The target was the antitoxin HicB from Pseudomonas, possibly a single domain of the full protein. Its site combined strand residues, a neighbouring helical surface and nearby loops, and carried several acidic side chains.

Target sequence: MYQYPLDLHREPTGVWLSCPDIPEMSASGDTLPEALSEALDGMESALSLYVDQRRKIPQASVVPGHELLMRLPALTVAKIMLWNSLLEEGVSRAELARRLGCTRQVVDRLVDFLHASKIEQVERALAELGRRITLSIERTA

Starting design, a 68-residue minibinder: MSRRYRTDLVRIRSYKKDGGKYRVLLLIFRHKKTGEEVPVEVTLKGPKMKREELFRAIDEALEEVEAQ

Folding the sequences together gives this model.
């Protein structure tokens, strides 16, 4: 799934967070809430490296009993799935753009983790690759 | 023109300080022939990072290593 475990590191001057599945990211702050508030930005910046490097984005590890998990926004997860699906199918961004009837730049934005895309655009792109998003809503404690 | 180095490692640390947002890029450039590693640290400041700004900073750091 896409709830990534985070490791907490305490130092005399503050805390920092790392993600074992995505070693390129970290986030820090004077307190744990502060470091957590930076973790999404850290993750999205690191994930953009994977696209540039044409690397598959790892799924989150399941670590039983792990207390610190970062849930990604639904849009971010959809972009991860789109990027990984392109790699799995061997479909270039240019080819996907042709299938969608749009420019390469539109597709680039759909896999740009630092760009705010509309979810329906990501859904249409996934559909061209034979994928469909399924949503469920769970009650939080 | 052929570059002598490639980007070998990029890590990004995000943090806030004194109301400002920062990203520290921890870069390692590797010489394609010798394997020499050149560590570089770049700090970016701003409330939002765009992909263009991130990769421009990496490219500028590489250009400086190439110029040596």
């Amino acid at each position: 799934m896409y709830q990534y475990p985070l490791d907490l590191h305490r130092e005399p001057t503050g805390v920092w967070l790392s993600c074992p599945d995505i070693p390129e990211m970290s986030a820090s702050g004077d307190t744990l809430p502060e470091a957590l508030s930076e973790a999404l930005d850290g993750m999205e910046s690191a994930l953009s490296l994977y696209v540039d490097q044409r690397r598959k984005i790892p799924q989150a590890s399941v670590v039983p009993g792990h207390e610190l998990l970062m849930r990604l926004p639904a849009l971010t997860v959809a972009k991860i799935m789109l990027w990984n699906s392109l790699l799995e199918e061997g479909v270039s961004r240019a080819e996907l753009a042709r299938r969608l009837g749009c420019t390469r730049q539109v597709v680039d934005r759909l896999v740009d983790f630092l760009h705010a895309s509309k979810i329906e655009q990501v859904e249409r792109a996934l559909a061209e690759l034979g994928r469909r998003i399924t949503l469920s809503i769970e009650r939080t404690a | 023109m052929s570059r002598r180095y490639r980007t070998d490692l990029v890590r990004i640390r995000s943090y806030k300080k004194d109301g400002g947002k920062y990203r520290v890029l921890l870069l390692i450039f590797r010489h394609k022939k010798t394997g020499e590693e050149v560590p570089v640290e770049v700090t970016l400041k701003g409330p939002k990072m765009k992909r263009e700004e991130l990769f421009r900073a990496i490219d500028e750091a590489l250009e400086e290593v190439e110029a040596q």

The binder's first strand lay along target E24–S28, and its helix approached target L49 and D52. All structures and binding outcomes described here came from a prediction model, and none was measured. Each variant was made from the best design so far, termed the incumbent, and compared with it.

## Variant 1: R11→G

The R11→G variant was predicted to bind less strongly than the starting design. In the binder's first strand, R11 had rested against target E24, which glycine only grazed. Binder R13 also lost contact with target W16. Glycine probably both removed useful surface and loosened the strand.

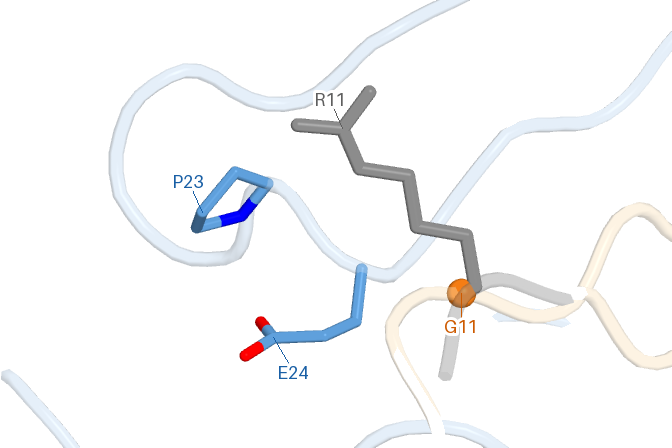
R11→G near target P23 and E24, with the old side chain in gray, the new one in orange and target residues in blue. Each close-up shows one of several predicted models, with close polar atoms joined by dashes; the text goes by what most predictions agree on, which may be fewer bonds.

## Variant 2: R51→G

The R51→G variant's modelled engagement with the target faded sharply. From the binder's helix, R51 had formed a salt bridge with target D52 and lain against D112. Glycine did neither and only skimmed target L114. The acidic patch appeared to need a positive partner, although glycine may also have destabilized the helix.

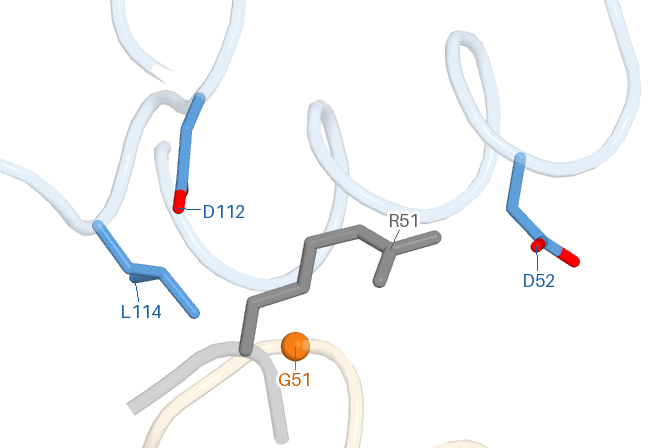
R51→G with target D52, D112 and L114.

## Variant 3: I12→M

With I12→M, predicted affinity diminished. In the first strand, I12 had made backbone hydrogen bonds with target E24 and S26 while its side chain met target S45 and L49. Methionine kept all of these, so the contacts did not readily explain the decline. Isoleucine's more rigid, β-branched side chain may have suited the strand better.

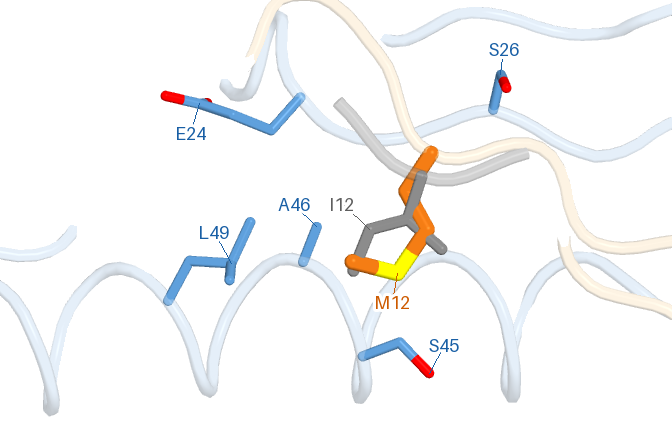
I12→M with target E24, S26, S45, A46 and L49.

## Variant 4: I12→E

For I12→E, the model expected binding to fall steeply. Where isoleucine had joined strand pairing to side-chain contact with target S45 and L49, the glutamate variant could not be placed reliably on the target. A partly buried negative charge beside a leucine, on an already acidic surface, was a plausible cause.

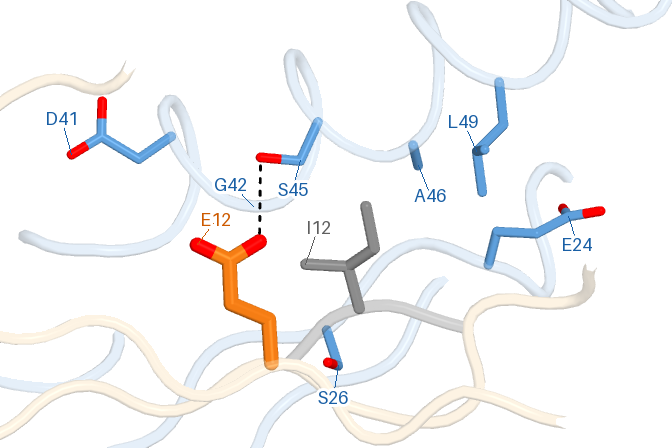
I12→E with target E24, S26, S45, L49 and neighbouring residues.

## Variant 5: F55→Q

The F55→Q variant appeared, in the prediction, to bind less strongly than the incumbent. Binder F55, in the helix, had covered target L49 and D52, whereas glutamine made only marginal contact with D52. Binder R51 also came close to the like-charged target R93. A polar amide was probably a poor cover for the leucine.

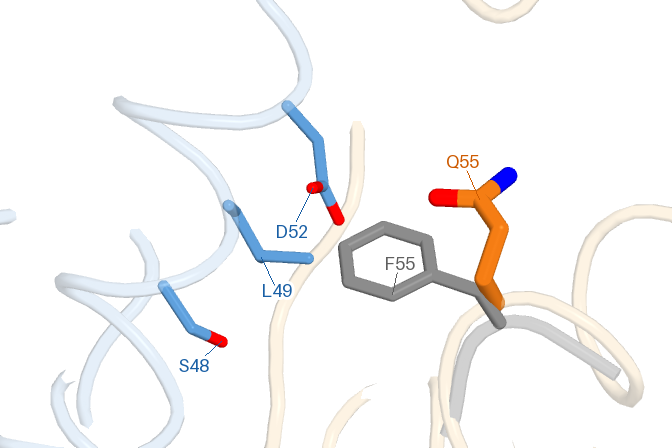
F55→Q with target S48, L49 and D52.

## Variant 6: K16→E

The K16→E variant's computed engagement weakened. Binder K16, in the first strand, had lain against target E38. Glutamate put a negative charge close to that carboxylate, and repulsion was the likely cost.

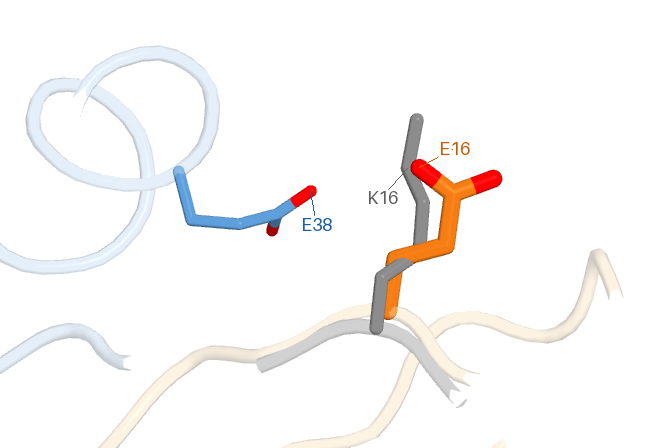
K16→E beside target E38.

## Variant 7: F55→M

With F55→M, predicted affinity was roughly retained, and the incumbent stayed in place. Methionine preserved the contacts that phenylalanine had made with target L49 and D52. Taken with the glutamine result, this suggested that the position needed nonpolar bulk but not necessarily a ring. The hydrogen bond from binder R13 to target S26 disappeared here, as in several weaker variants, so its loss alone probably did not explain them.

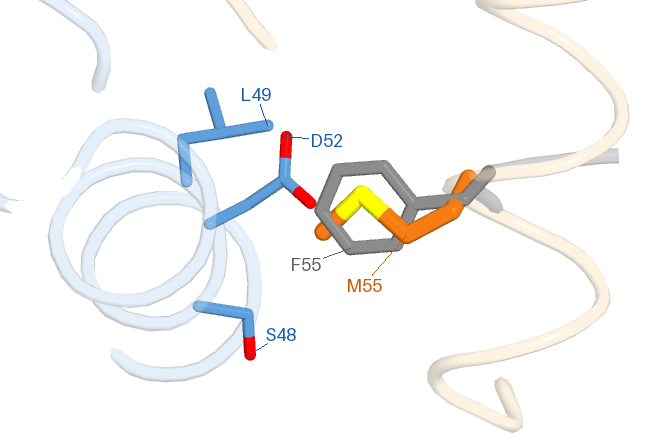
F55→M with target S48, L49 and D52.

## Variant 8: L54→F

For L54→F, binding was expected to fall. The leucine, in the binder's helix, had sat lightly against target S45, S48, L49 and L114, and phenylalanine kept only a faint contact with S45. Binder I12 also lost target L49, and binder R13 lost target W16. The larger ring may have fitted poorly and disturbed the adjacent strand.

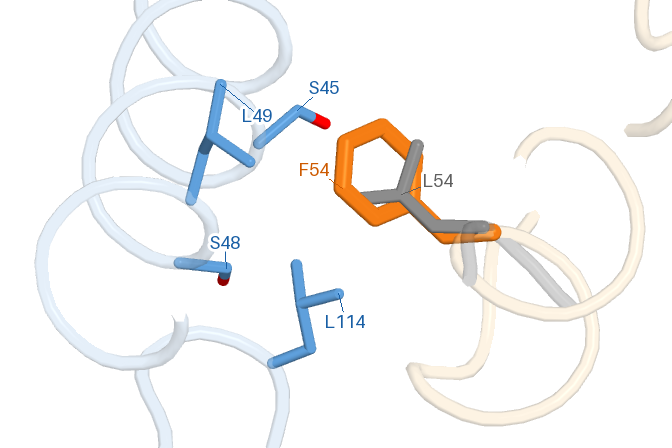
L54→F with target S45, S48, L49 and L114.

## Variant 9: K16→A

The K16→A variant was predicted to bind more strongly and became the incumbent. Lysine's contact with target E38 gave way to a hydrogen bond from the alanine backbone to the same residue. Binder R13 gained contact with target A27, and L9 replaced V10 against target L49, while binder K21 lost its salt bridges to target E38 and D41. A small, neutral residue may have let the strand settle against E38 without the repulsion inferred for glutamate.

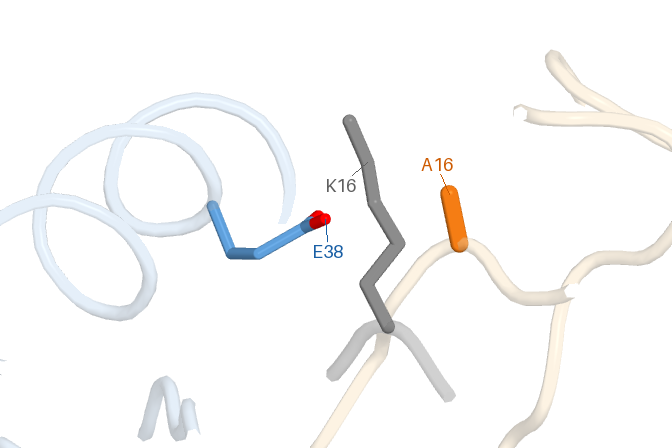
K16→A beside target E38.

## Variant 10: Y15→F

The Y15→F variant's modelled engagement intensified, and the change was carried forward with A16. In the incumbent, this first-strand tyrosine had leaned on target E38. Phenylalanine, which lacks the hydroxyl, only brushed that residue, and no new contact appeared. The contacts therefore left the gain unexplained.

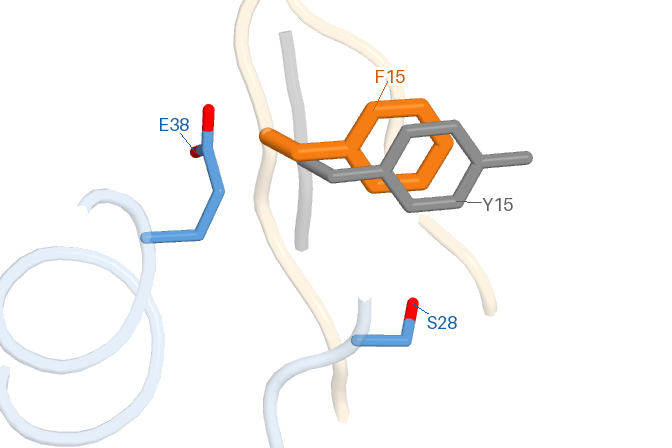
Y15→F with target S28 and E38.

## Variant 11: S14→P

With S14→P, predicted affinity diminished greatly. In the incumbent's first strand, S14 had made only slight contact with target E38, D41 and G42. Proline instead met target W16 and S26 in a shifted pose, and binder I12 lost its backbone pairing with target E24. Proline lacks an amide hydrogen and restricts the backbone, so it probably disrupted the strand edge. New contacts from binder K48 to target E38 and from binder R51 to target S48 did not compensate.

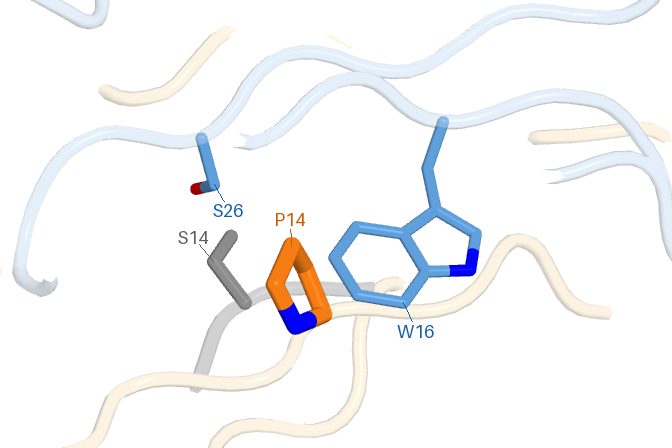
S14→P with target W16 and S26, the old binder laid onto the new pose.

## Variant 12: M49→E

For M49→E, the model expected binding to drop markedly. Binder M49, in a loop, had lightly touched target S45 and L114. Glutamate found no consistent partner, and the binder adopted a different pose. Such light contacts hardly accounted for so large an effect. Methionine may have supported the loop's shape, or the acidic site may have repelled the added charge.

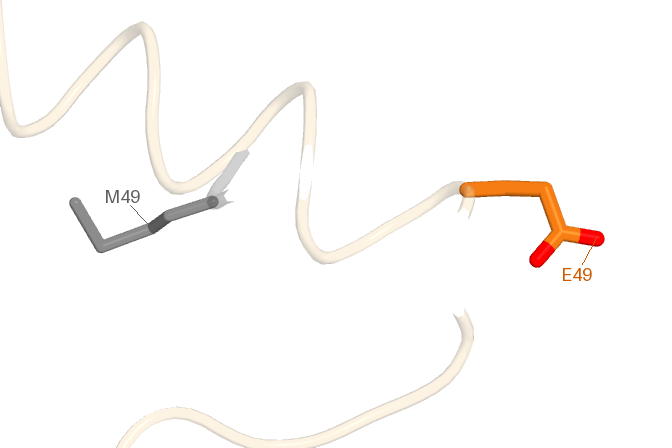
M49→E, with the old binder laid onto the new pose and no target residue near enough to be drawn.

## Variant 13: R11→E

The R11→E variant was predicted to bind far less strongly than the incumbent. Arginine had lain along target E24 and S26, whereas glutamate held no stable contact. The pose shifted, and binder I12 lost its backbone pairing with both residues. Together with the earlier glycine result, this suggested that arginine helped seat the strand and that a negative charge near target E24 was especially disruptive.

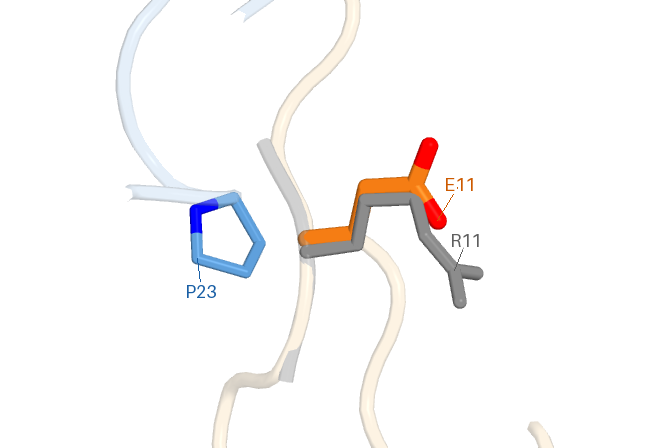
R11→E near target P23, with the old binder laid onto the new pose.

## Variant 14: I12→V

The I12→V variant's computed engagement faded. Valine kept the backbone hydrogen bonds to target E24 and S26 and the contact with L49, but, being one carbon shorter, no longer reached target S45. Since methionine and glutamate had also fared worse, the position seemed to depend on isoleucine's combination of reach, branching and nonpolar character.

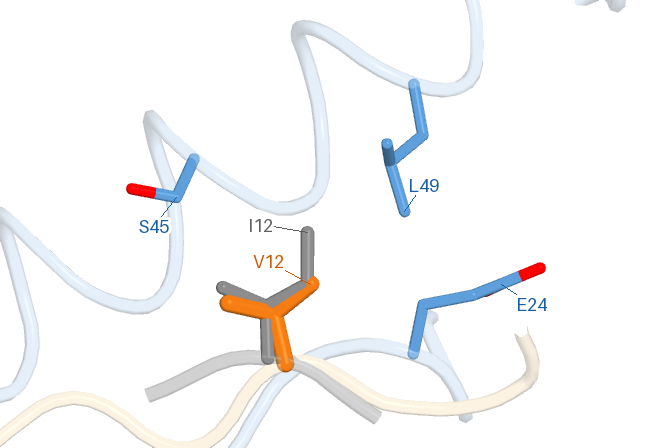
I12→V with target E24, S45 and L49.

## Variant 15: V10→A

With V10→A, predicted affinity diminished substantially. In the incumbent, this first-strand valine had only skirted target P23 and E24, and alanine similarly grazed target E24 and L49. The larger differences lay elsewhere: binder L9, R11 and R13 lost contact with target L49, S26 and W16, respectively. Binder K21 regained its salt bridges to target E38 and D41 without rescuing the variant. Valine, which favors strands, may have held its neighbours in position.

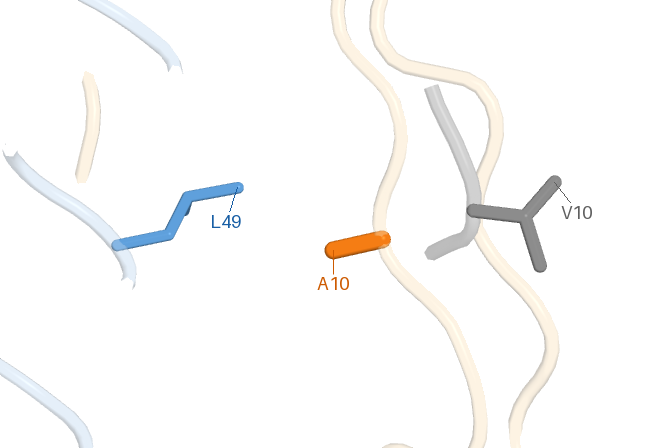
V10→A near target L49.

## Variant 16: S14→V

For S14→V, the model expected binding to rise, and the variant became the incumbent. Serine had been only loosely associated with target E38, D41 and G42. Valine sat firmly against D41 and G42, and its backbone paired with target S26 and S28, restoring bonds seen at this position in the starting design. Unlike proline, valine keeps its amide hydrogen and suits an extended backbone. It probably also filled the space left open by the target's glycine.

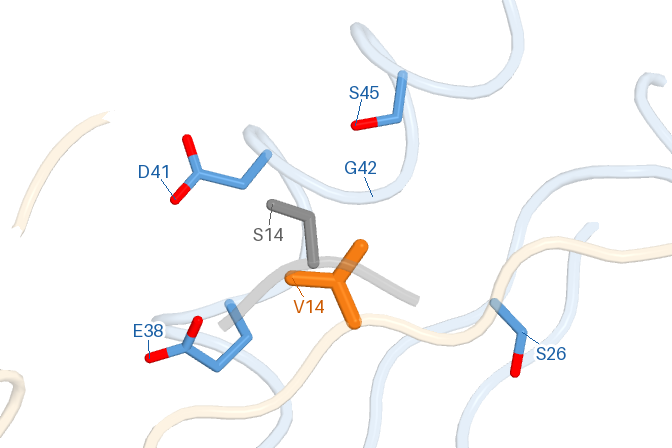
S14→V with target S26, E38, D41, G42 and S45.

## Final design and preferences of the site

The best design combined K16→A, Y15→F and S14→V. It was predicted to bind far more strongly than the starting design, and its interface was modelled with confidence.

Final sequence: MSRRYRTDLVRIRVFAKDGGKYRVLLLIFRHKKTGEEVPVEVTLKGPKMKREELFRAIDEALEEVEAQ

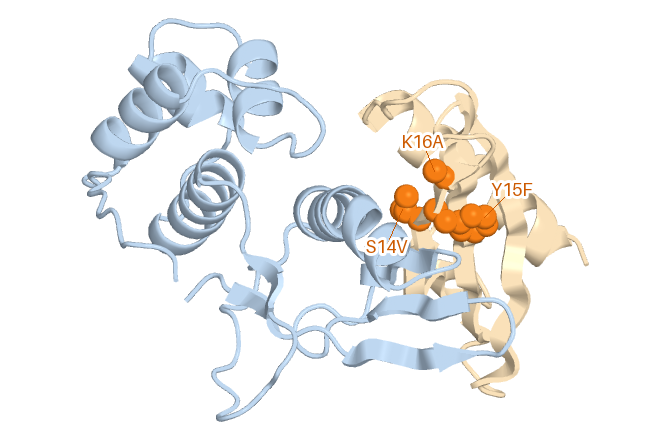
The whole final complex, with the target in pale blue, the binder in pale orange and side chains that differ from the start as orange spheres.

The predictions favored a binder strand whose backbone paired with target E24, S26 and S28 through positions 12 and 14. Both positions did best with β-branched, nonpolar side chains: isoleucine at 12 against target S45 and L49, and valine at 14 against target D41 and G42. Around them, the preferred binder residues were valine at 10, arginine at 11, phenylalanine at 15 and a small, neutral alanine at 16. Binder L9 against target L49, R13 across target W16 and S26–S28, and R23 bridging to target E38 and D41 also contributed contacts, but were never varied.

In the binder's helix, the predictions favored arginine at 51 opposite target D52 and D112, leucine rather than phenylalanine at 54 against target S45 and L114, and nonpolar bulk at 55 over target L49, where phenylalanine and methionine served about equally. They disfavored glutamate wherever it was tried (binder positions 11, 12, 16 and 49), proline at 14, glutamine at 55, and the trimming of V10, R11, I12 or R51 to smaller residues.